The site on this target sets two demands at once. Part of it is greasy, so a binder must bury hydrophobic side chains there without leaving a gap or forcing in too much bulk. Around that patch lie polar groups, exposed strand backbone and acidic side chains, which call for hydrogen bonds and positive charge. The target is a bacterial DUF4258 domain-containing protein, and the binder is a nanobody, a single antibody domain that reaches its target mainly through three loops, CDR1 to CDR3. Everything here is in silico: the structures and the verdicts on binding both come from a model, not from an experiment.

Target sequence: MDYRLTRHAIEGLGERSIPLQLVEMVLADPEQQFEEDGLMVYQSRFEGTQGKTYLLRVFVNTAVSPARVVTVYRTSKLNKYWR

Starting nanobody: DVQLVESGGGLVQPGGSLRLSCAYSGSIFPFYSPDWYRQAPGKERELVAGIKNRDGSYADSTNYADSVKGRFTISRDSAKNTVYLQMNSLKPEDTAVYYCNAVRRGGRRPYVYWGQGTQVTVSS

This is the structural model for those sequences.
Amino acid sequence: MDYRLTRHAIEGLGERSIPLQLVEMVLADPEQQFEEDGLMVYQSRFEGTQGKTYLLRVFVNTAVSPARVVTVYRTSKLNKYWR
Amino acid sequence: DVQLVESGGGLVQPGGSLRLSCAYSGSIFPFYSPDWYRQAPGKERELVAGIKNRDGSYADSTNYADSVKGRFTISRDSAKNTVYLQMNSLKPEDTAVYYCNAVRRGGRRPYVYWGQGTQVTVSS
């Protein structure tokens, strides 16, 4: 999809050491996607430092064009967020 | 495995220029070029410049940090598997370790790699 990151989302990439490439991969081919609190969530697992598995969660306002990536974060709590 | 090799760092005077290079391994990343981050002492790592569209159809600067916009330019040479960061009009606040990162495609899950970094020091 065609998208643009908000300033908040861009700042989150740096602060959380999330590669922009990973966001692009998840948005192109998410393992899971669903609506949460009025935003679309695109999420996929990935491996980071020493093979530890994380879930990348990408929150997108798809009601506008180009879509707006509002928030991005990663978590090791897969059981909590994996659908 | 993927190898990332940053180079081109060094000591420069304010107002000077440097070009950083990030060489990455082979064709396993045909669509996802490395992006540039930096981390100054005591600060969080920040995205400096990213190529939004890896196939080259959107080679614009929409993902530059505000503090470097108009001064830094990201570019790529896909034939050499290399991404460049041209840094002009350097300022002391640009002093940082500059990292590139890449994401390996294929296999079960994406795997995230970071380079070792290259030091840029801007000092009068």

Residues are numbered sequentially along each chain. In the starting model, the nanobody's CDR3 does most of the work. Its Val103 and Pro110 cover the target's Leu22 and Met25, while Val112 lies against Pro19 and Phe46. Pro110 and Val112 also pair backbone to backbone with the target's Glu47. From CDR1, Tyr32 covers Gln21 and Met25.

## Step 1: R54G and V112I

The first pair of mutations is R54G in CDR2 and V112I in CDR3. Predicted affinity is lower than for the parent sequence, which stays unchanged. Arg54 has no steady contact with the target, whereas Val112 packs on the target's Pro19 and Phe46 and pairs with Glu47 through its backbone. The model finds no reliable placement for the variant, so its new contacts cannot be read. Isoleucine is greasy like valine but slightly larger, and that extra bulk may fit poorly, though R54G could share the blame.

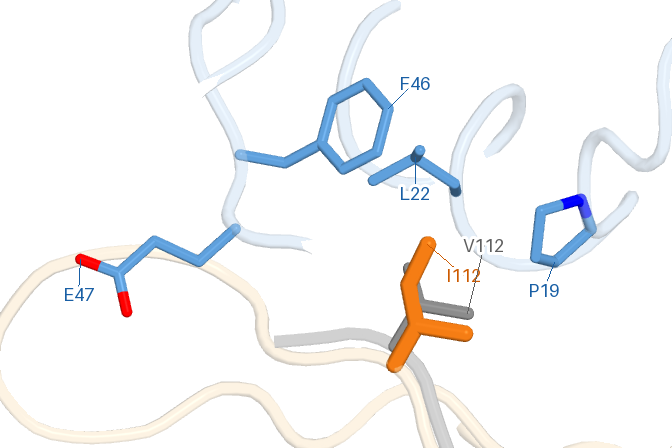
V112I beside the target's Pro19, Leu22, Phe46 and Glu47, with the old side chain in gray, the new one in orange and the target in blue. Dashes in these pictures mark polar contacts in a single prediction; only those that persist from model to model count as bonds in the text.

## Step 2: N101R and G50V

Here N101R changes CDR3 and G50V changes CDR2. Computed binding goes down sharply, and the parent sequence is kept. Asn101 rests on the target's Pro19, and its backbone hydrogen-bonds to Gln21; Gly50 only grazes Leu20. With both mutations the model no longer settles on a trustworthy complex. A long, charged arginine is probably a poor replacement for a compact polar side chain next to proline, but the two changes are not separated.

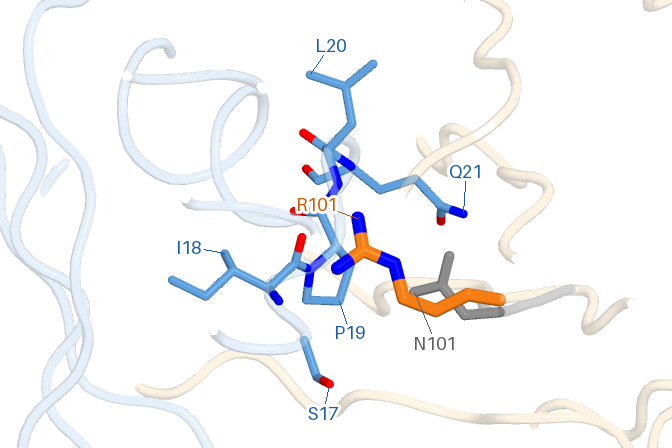
N101R laid onto the earlier design's pose, near the target's Ser17, Ile18, Pro19, Leu20 and Gln21.

## Step 3: Y32N and V112A

Y32N falls in CDR1 and V112A in CDR3. The double mutant is expected to be a much weaker binder, so neither mutation is carried forward. In the parent sequence, Tyr32 covers the target's Gln21 and Met25, and Val112 covers Pro19 and Phe46. Both replacements are smaller, and asparagine is also more polar, so a loss of buried greasy surface is the likely reason. The model gives no dependable pose that would show which loss matters more.

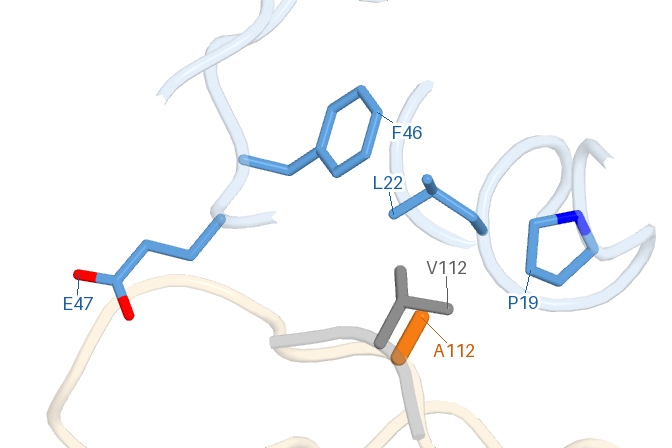
V112A near the target's Pro19, Leu22, Phe46 and Glu47.

## Step 4: D35I and R105I

This step puts isoleucine at two positions: D35I in CDR1 and R105I in CDR3. The calculation favors neither version, with predicted affinity essentially level, and the parent sequence stays. Ile35 packs on the target's Leu20 and Gln21, which Asp35 only brushed, and Ile105 still covers Met25 as Arg105 did. Meanwhile the neighboring Val103 loses its backbone hydrogen bond to Gln21 and its packing on Met25. The new greasy contact may simply be offset by those losses.

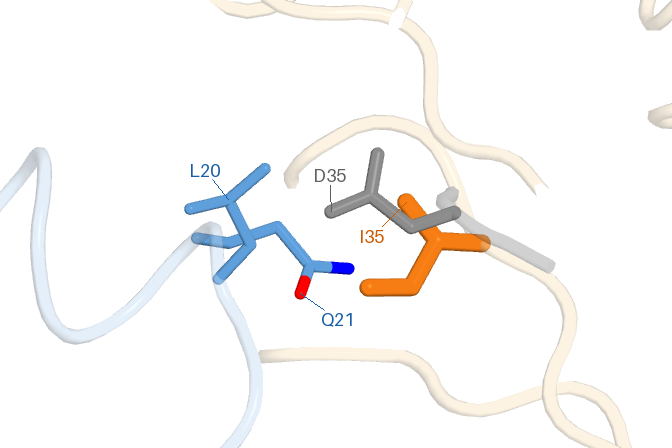
D35I near the target's Leu20 and Gln21.

## Step 5: V103A

V103A is a single mutation in the middle of CDR3. It is strongly disfavored by the calculation, and Val103 stays in the parent sequence. This valine touches the target's Pro19, Gln21, Leu22 and Met25, and its backbone hydrogen-bonds to Gln21. The alanine variant yields no pose worth trusting. Because nothing else changes, the drop belongs to this position: alanine is probably too small to fill the space valine occupies.

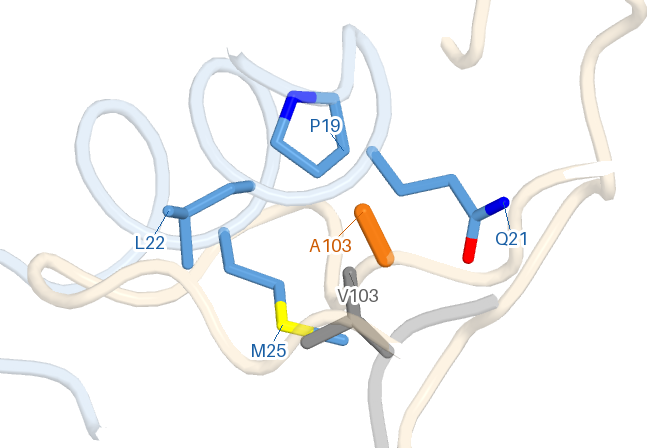
V103A laid onto the earlier design's pose, near the target's Pro19, Gln21, Leu22 and Met25.

## Step 6: Y32H, D35H, A102T and P110K

Four mutations arrive together: Y32H and D35H in CDR1, A102T and P110K in CDR3. Predicted affinity is far lower, and all four are dropped. Before the change, Tyr32 and Pro110 both cover the target's Met25, Pro110 also reaches Leu22, and Asp35 and Ala102 make only glancing contact. The model offers no convincing complex afterward. Placing lysine's charge against greasy Leu22 and Met25 is a plausible cause, but the other three mutations may contribute.

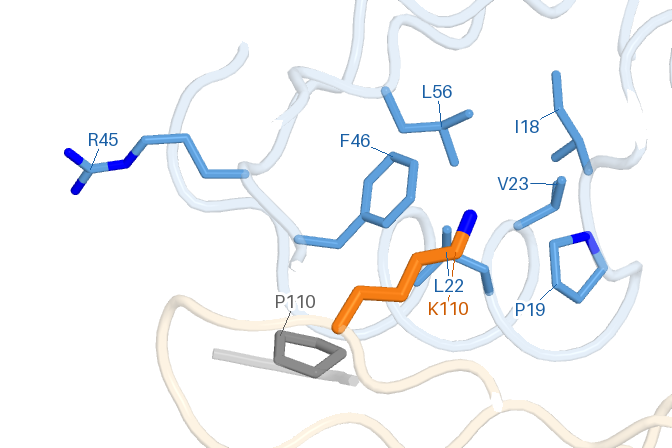
P110K laid onto the earlier design's pose, near the target's Ile18, Pro19, Leu22, Val23, Arg45, Phe46 and Leu56.

## Step 7: S33T

S33T is a lone mutation in CDR1. The variant is expected to be a stronger binder, and Thr33 enters the parent sequence. The residue's own listed contact does not change: its backbone hydrogen-bonds to the target's Gln21 both before and after. The gains appear in the nanobody's framework, where Tyr37 and Trp114 now pack on Pro19 and Glu44 packs on Gly14. The contacts do not show how one added methyl group brings this about.

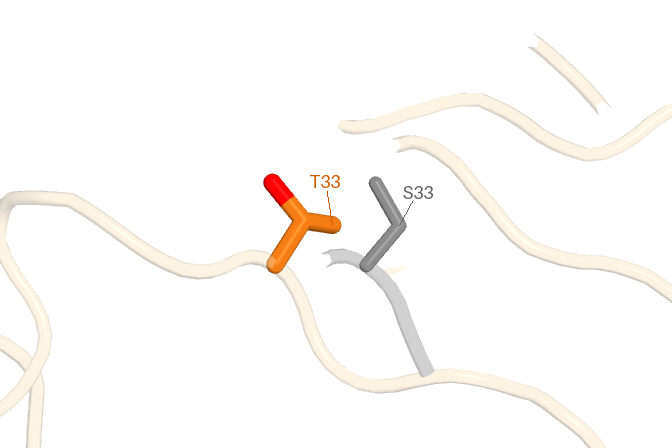
S33T in close-up, with no target residue close enough to be drawn.

## Step 8: N101F and A102Q

These two mutations are neighbors in CDR3, N101F and A102Q. Computed binding falls a long way, and the parent sequence keeps Asn101 and Ala102. Asn101 packs on the target's Pro19, while Ala102 just grazes Gln21. Both new side chains are larger than the old ones, so crowding is a reasonable inference. With no reliable pose to inspect, the effect cannot be assigned to either one.

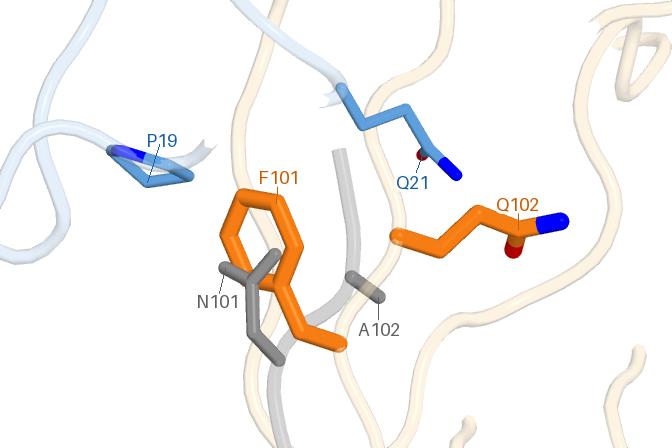
N101F and A102Q near the target's Pro19 and Gln21.

## Step 9: Y32W and V112S

Y32W enlarges an aromatic residue in CDR1, and V112S swaps a greasy residue for a small polar one in CDR3. The pair is heavily disfavored by the calculation and goes no further. In the parent sequence, Tyr32 packs on the target's Met25, and Val112 covers Pro19, Leu22 and Phe46 while pairing with Glu47's backbone. Serine is a poor chemical match for that greasy trio, which may explain much of the drop. Trp32 remains an untested suspect, since the model does not place the variant with confidence.

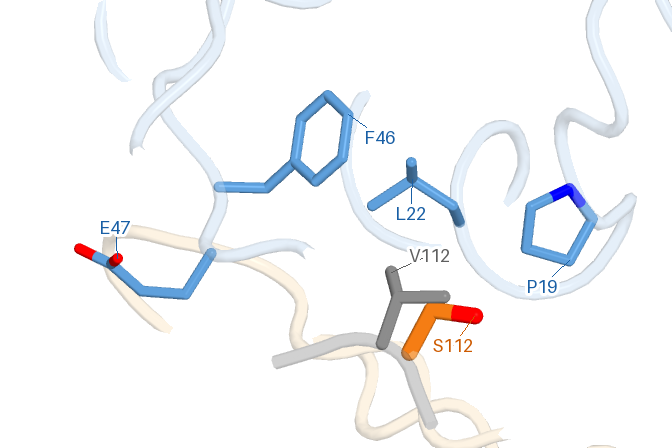
V112S laid onto the earlier design's pose, near the target's Pro19, Leu22, Phe46 and Glu47.

## Step 10: P30F and P110L

P30F sits in CDR1 and P110L in CDR3. Together they raise predicted affinity, and both join the parent sequence. Residue 30 has no steady target contact in either form. Leu110 keeps what Pro110 had: packing on the target's Leu22, Met25 and Phe46, and backbone pairing with Glu47. Leucine's greasy side chain suits those neighbors, though P30F is not ruled out as a contributor. The gain comes despite losses in CDR1, where Thr33's backbone hydrogen bond to Gln21 and Asp35's packing on Gln21 disappear.

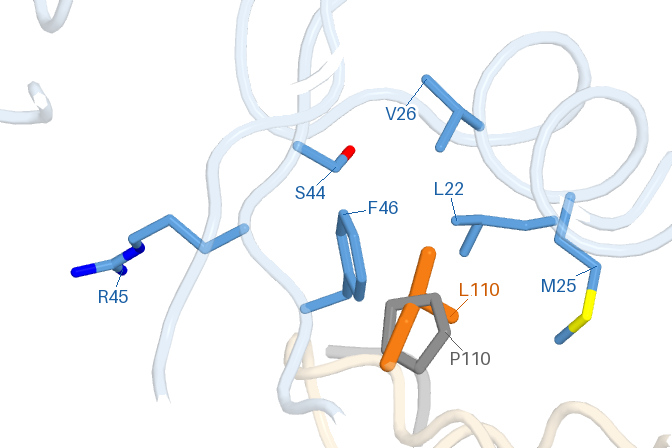
P110L near the target's Leu22, Met25, Val26, Ser44, Arg45 and Phe46.

## Step 11: V103F

V103F returns to the center of CDR3 with a single, larger side chain. The variant is expected to be a much weaker binder, and Val103 remains. The contact list explains little: Phe103 still touches the target's Pro19, Gln21, Leu22 and Met25, and the only listed loss is the nanobody's Arg109 packing on the target's Arg45. Since alanine also fares badly here, valine's intermediate size may be what fits, with phenylalanine too bulky.

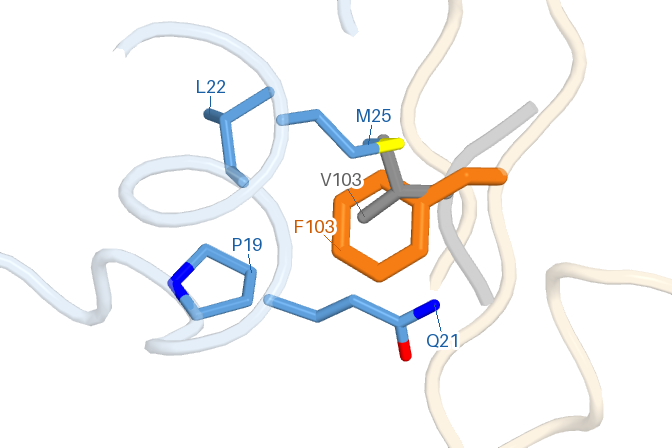
V103F near the target's Pro19, Gln21, Leu22 and Met25.

## Step 12: P34I and G106R

P34I is in CDR1 and G106R in CDR3. This pair is favored by the calculation, and both mutations are carried forward. Neither position has a steady target contact before or after, so any benefit is indirect. Elsewhere, the nanobody's Thr33 now packs on the target's Gln21, and its framework Arg45 pairs backbone to backbone with Gly14, while Tyr32 lets go of Met25. These shifts do not reveal which mutation helps, or why.

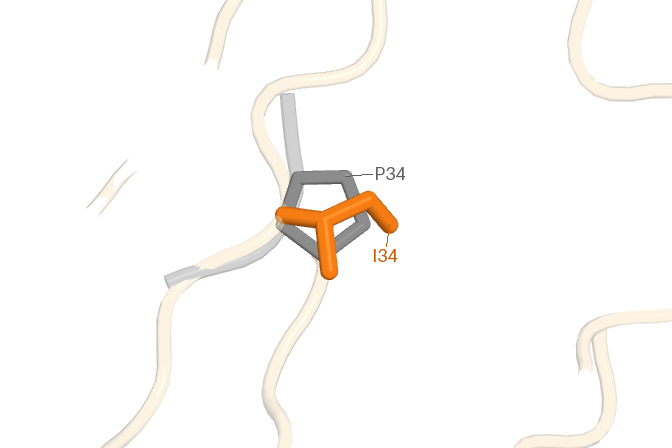
P34I in close-up, with no target residue close enough to be drawn.

## Step 13: F31I, Y32K, R105K and Y111S

Two of these four mutations, F31I and Y32K, lie in CDR1; the other two, R105K and Y111S, lie in CDR3. Predicted affinity goes up, and the parent sequence takes on all four. Residues 31 and 32 have no steady target contact in either version. Lys105 retains the salt bridge to the target's Asp29 and packs on Met25, consistent with a need for positive charge here. Ser111 barely meets Glu47, which Tyr111 had covered. Nearby, Asn101 gains a hydrogen bond to Gln21, and Arg108 packs on Asp29 and Glu31. No single mutation can claim the gain.

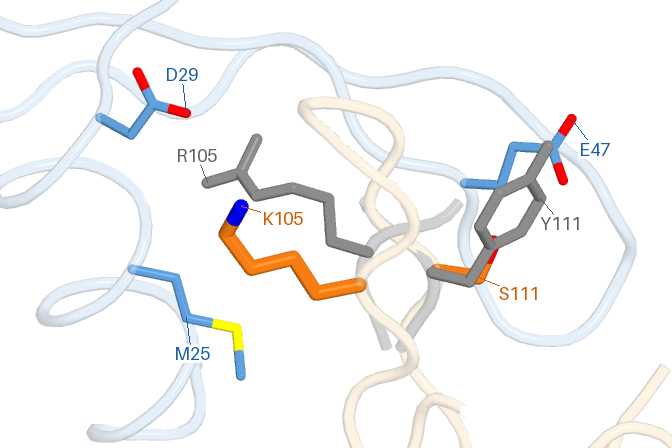
R105K and Y111S near the target's Met25, Asp29 and Glu47.

## Step 14: K105L and G107H

K105L and G107H both alter the tip of CDR3. Computed binding goes down, and the parent sequence holds. Lys105 packs on the target's Met25 and forms a salt bridge with Asp29; Leu105 keeps no steady contact. His107 has none either, where Gly107 had only brushed Asp29. Arg108 also loses its packing on Asp29 and Glu31, and Trp114 its packing on Thr49. Uncharged leucine cannot replace the salt bridge, a likely part of the drop, though His107 may matter too.

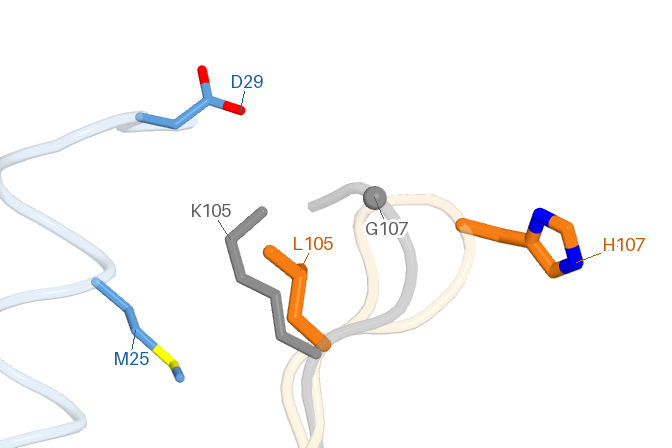
K105L and G107H near the target's Met25 and Asp29.

## Step 15: T33E, R108Q, L110T and Y113L

T33E in CDR1 is combined with R108Q, L110T and Y113L in CDR3. The result is a far weaker predicted binder, and none of the four is kept. Glu33 sits near the target's Glu24, a like charge, and Gln108 loses Arg108's salt bridge to Asp29 and its packing on Glu31. Thr110 keeps Phe46 and the backbone pairing with Glu47 but gives up Leu22 and Met25. Residue 113 only skims Thr49 in both versions. The whole pose shifts, and the less favorable charge pattern is one probable reason among several.

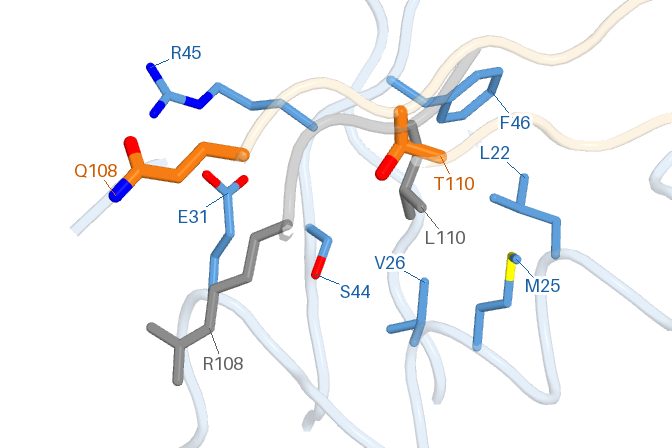
L110T and R108Q near the target's Leu22, Met25, Val26, Glu31, Ser44, Arg45 and Phe46.

## Step 16: V103Y and L110Y

V103Y and L110Y place two tyrosines in CDR3. The calculation disfavors them by a wide margin, so Val103 and Leu110 stay. Both parent residues pack on the target's Leu22 and Met25; Val103 also meets Gln21, and Leu110 meets Phe46 and pairs with Glu47's backbone. Two bulky, partly polar rings probably overfill this greasy region. The variant has no dependable pose, so their separate effects remain unknown.

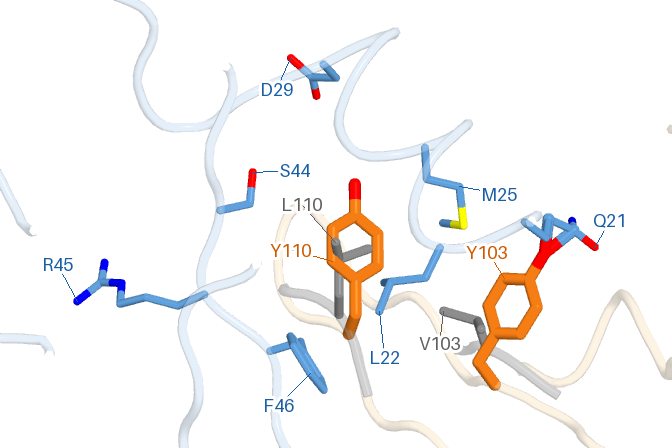
L110Y and V103Y near the target's Gln21, Leu22, Met25, Asp29, Ser44, Arg45 and Phe46.

## Step 17: A102L and V103Y

A102L and V103Y are adjacent in CDR3. Predicted affinity is much lower, and the parent sequence stands. Tyr103 still packs on the target's Gln21, Leu22 and Met25, while Leu102 loses even Ala102's light touch on Gln21. Lys32 gains packing on Met25, but Asn101's hydrogen bond to Gln21, Lys105's salt bridge to Asp29 and Trp114's packing on Thr49 all vanish. The added bulk may disturb these neighbors, with either mutation responsible.

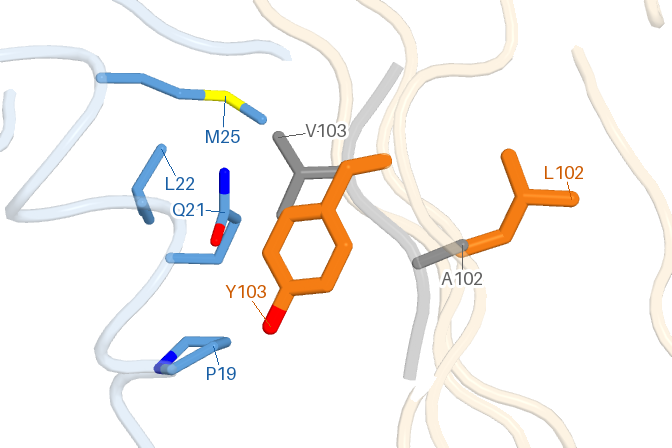
V103Y and A102L near the target's Pro19, Gln21, Leu22 and Met25.

## The final design

The best design is the parent sequence left after step 13. It carries S33T, P30F, P110L, P34I, G106R, F31I, Y32K, R105K and Y111S, and its predicted affinity is far higher than that of the starting nanobody.

Final nanobody: DVQLVESGGGLVQPGGSLRLSCAYSGSIFFIKTIDWYRQAPGKERELVAGIKNRDGSYADSTNYADSVKGRFTISRDSAKNTVYLQMNSLKPEDTAVYYCNAVRKRGRRLSVYWGQGTQVTVSS

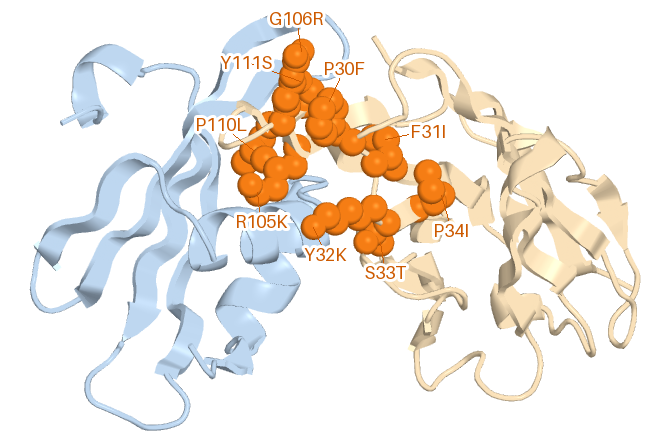
The whole final complex, with the target in pale blue, the binder in pale orange and the side chains that differ from the start as orange spheres.

## What this target wants from a binder

The predictions favor a medium-sized greasy side chain at position 103, facing the target's Gln21, Leu22 and Met25. This is the firmest lesson, because alanine and phenylalanine each fail there alone. Position 110 also appears to want a greasy residue against Leu22, Met25 and Phe46: leucine is in the final design, while lysine, threonine and tyrosine all appear in groups that do worse. Valine is the safest choice at 112, since isoleucine, alanine and serine all accompany losses, though never alone.

Toward Asp29, positive charge looks useful: lysine at 105 and arginine at 108 both form salt bridges in the final model. Isoleucine at 105 was roughly neutral early on, before that salt bridge appeared, so the preference depends on the surrounding pose. Asparagine at 101 suits Pro19 and Gln21, and small alanine at 102 is best left alone, although their replacements were only tried in combination. At 33, threonine is better than serine by itself, and glutamate, near the target's Glu24, looks risky.

Above all, the predictions advise against polar or charged groups in the greasy patch, extra bulk at 103, and loss of positive charge near Asp29. The gains that came with mutations at 30, 31, 34 and 106 have no direct contact to explain them, so they are weaker guides for a new design.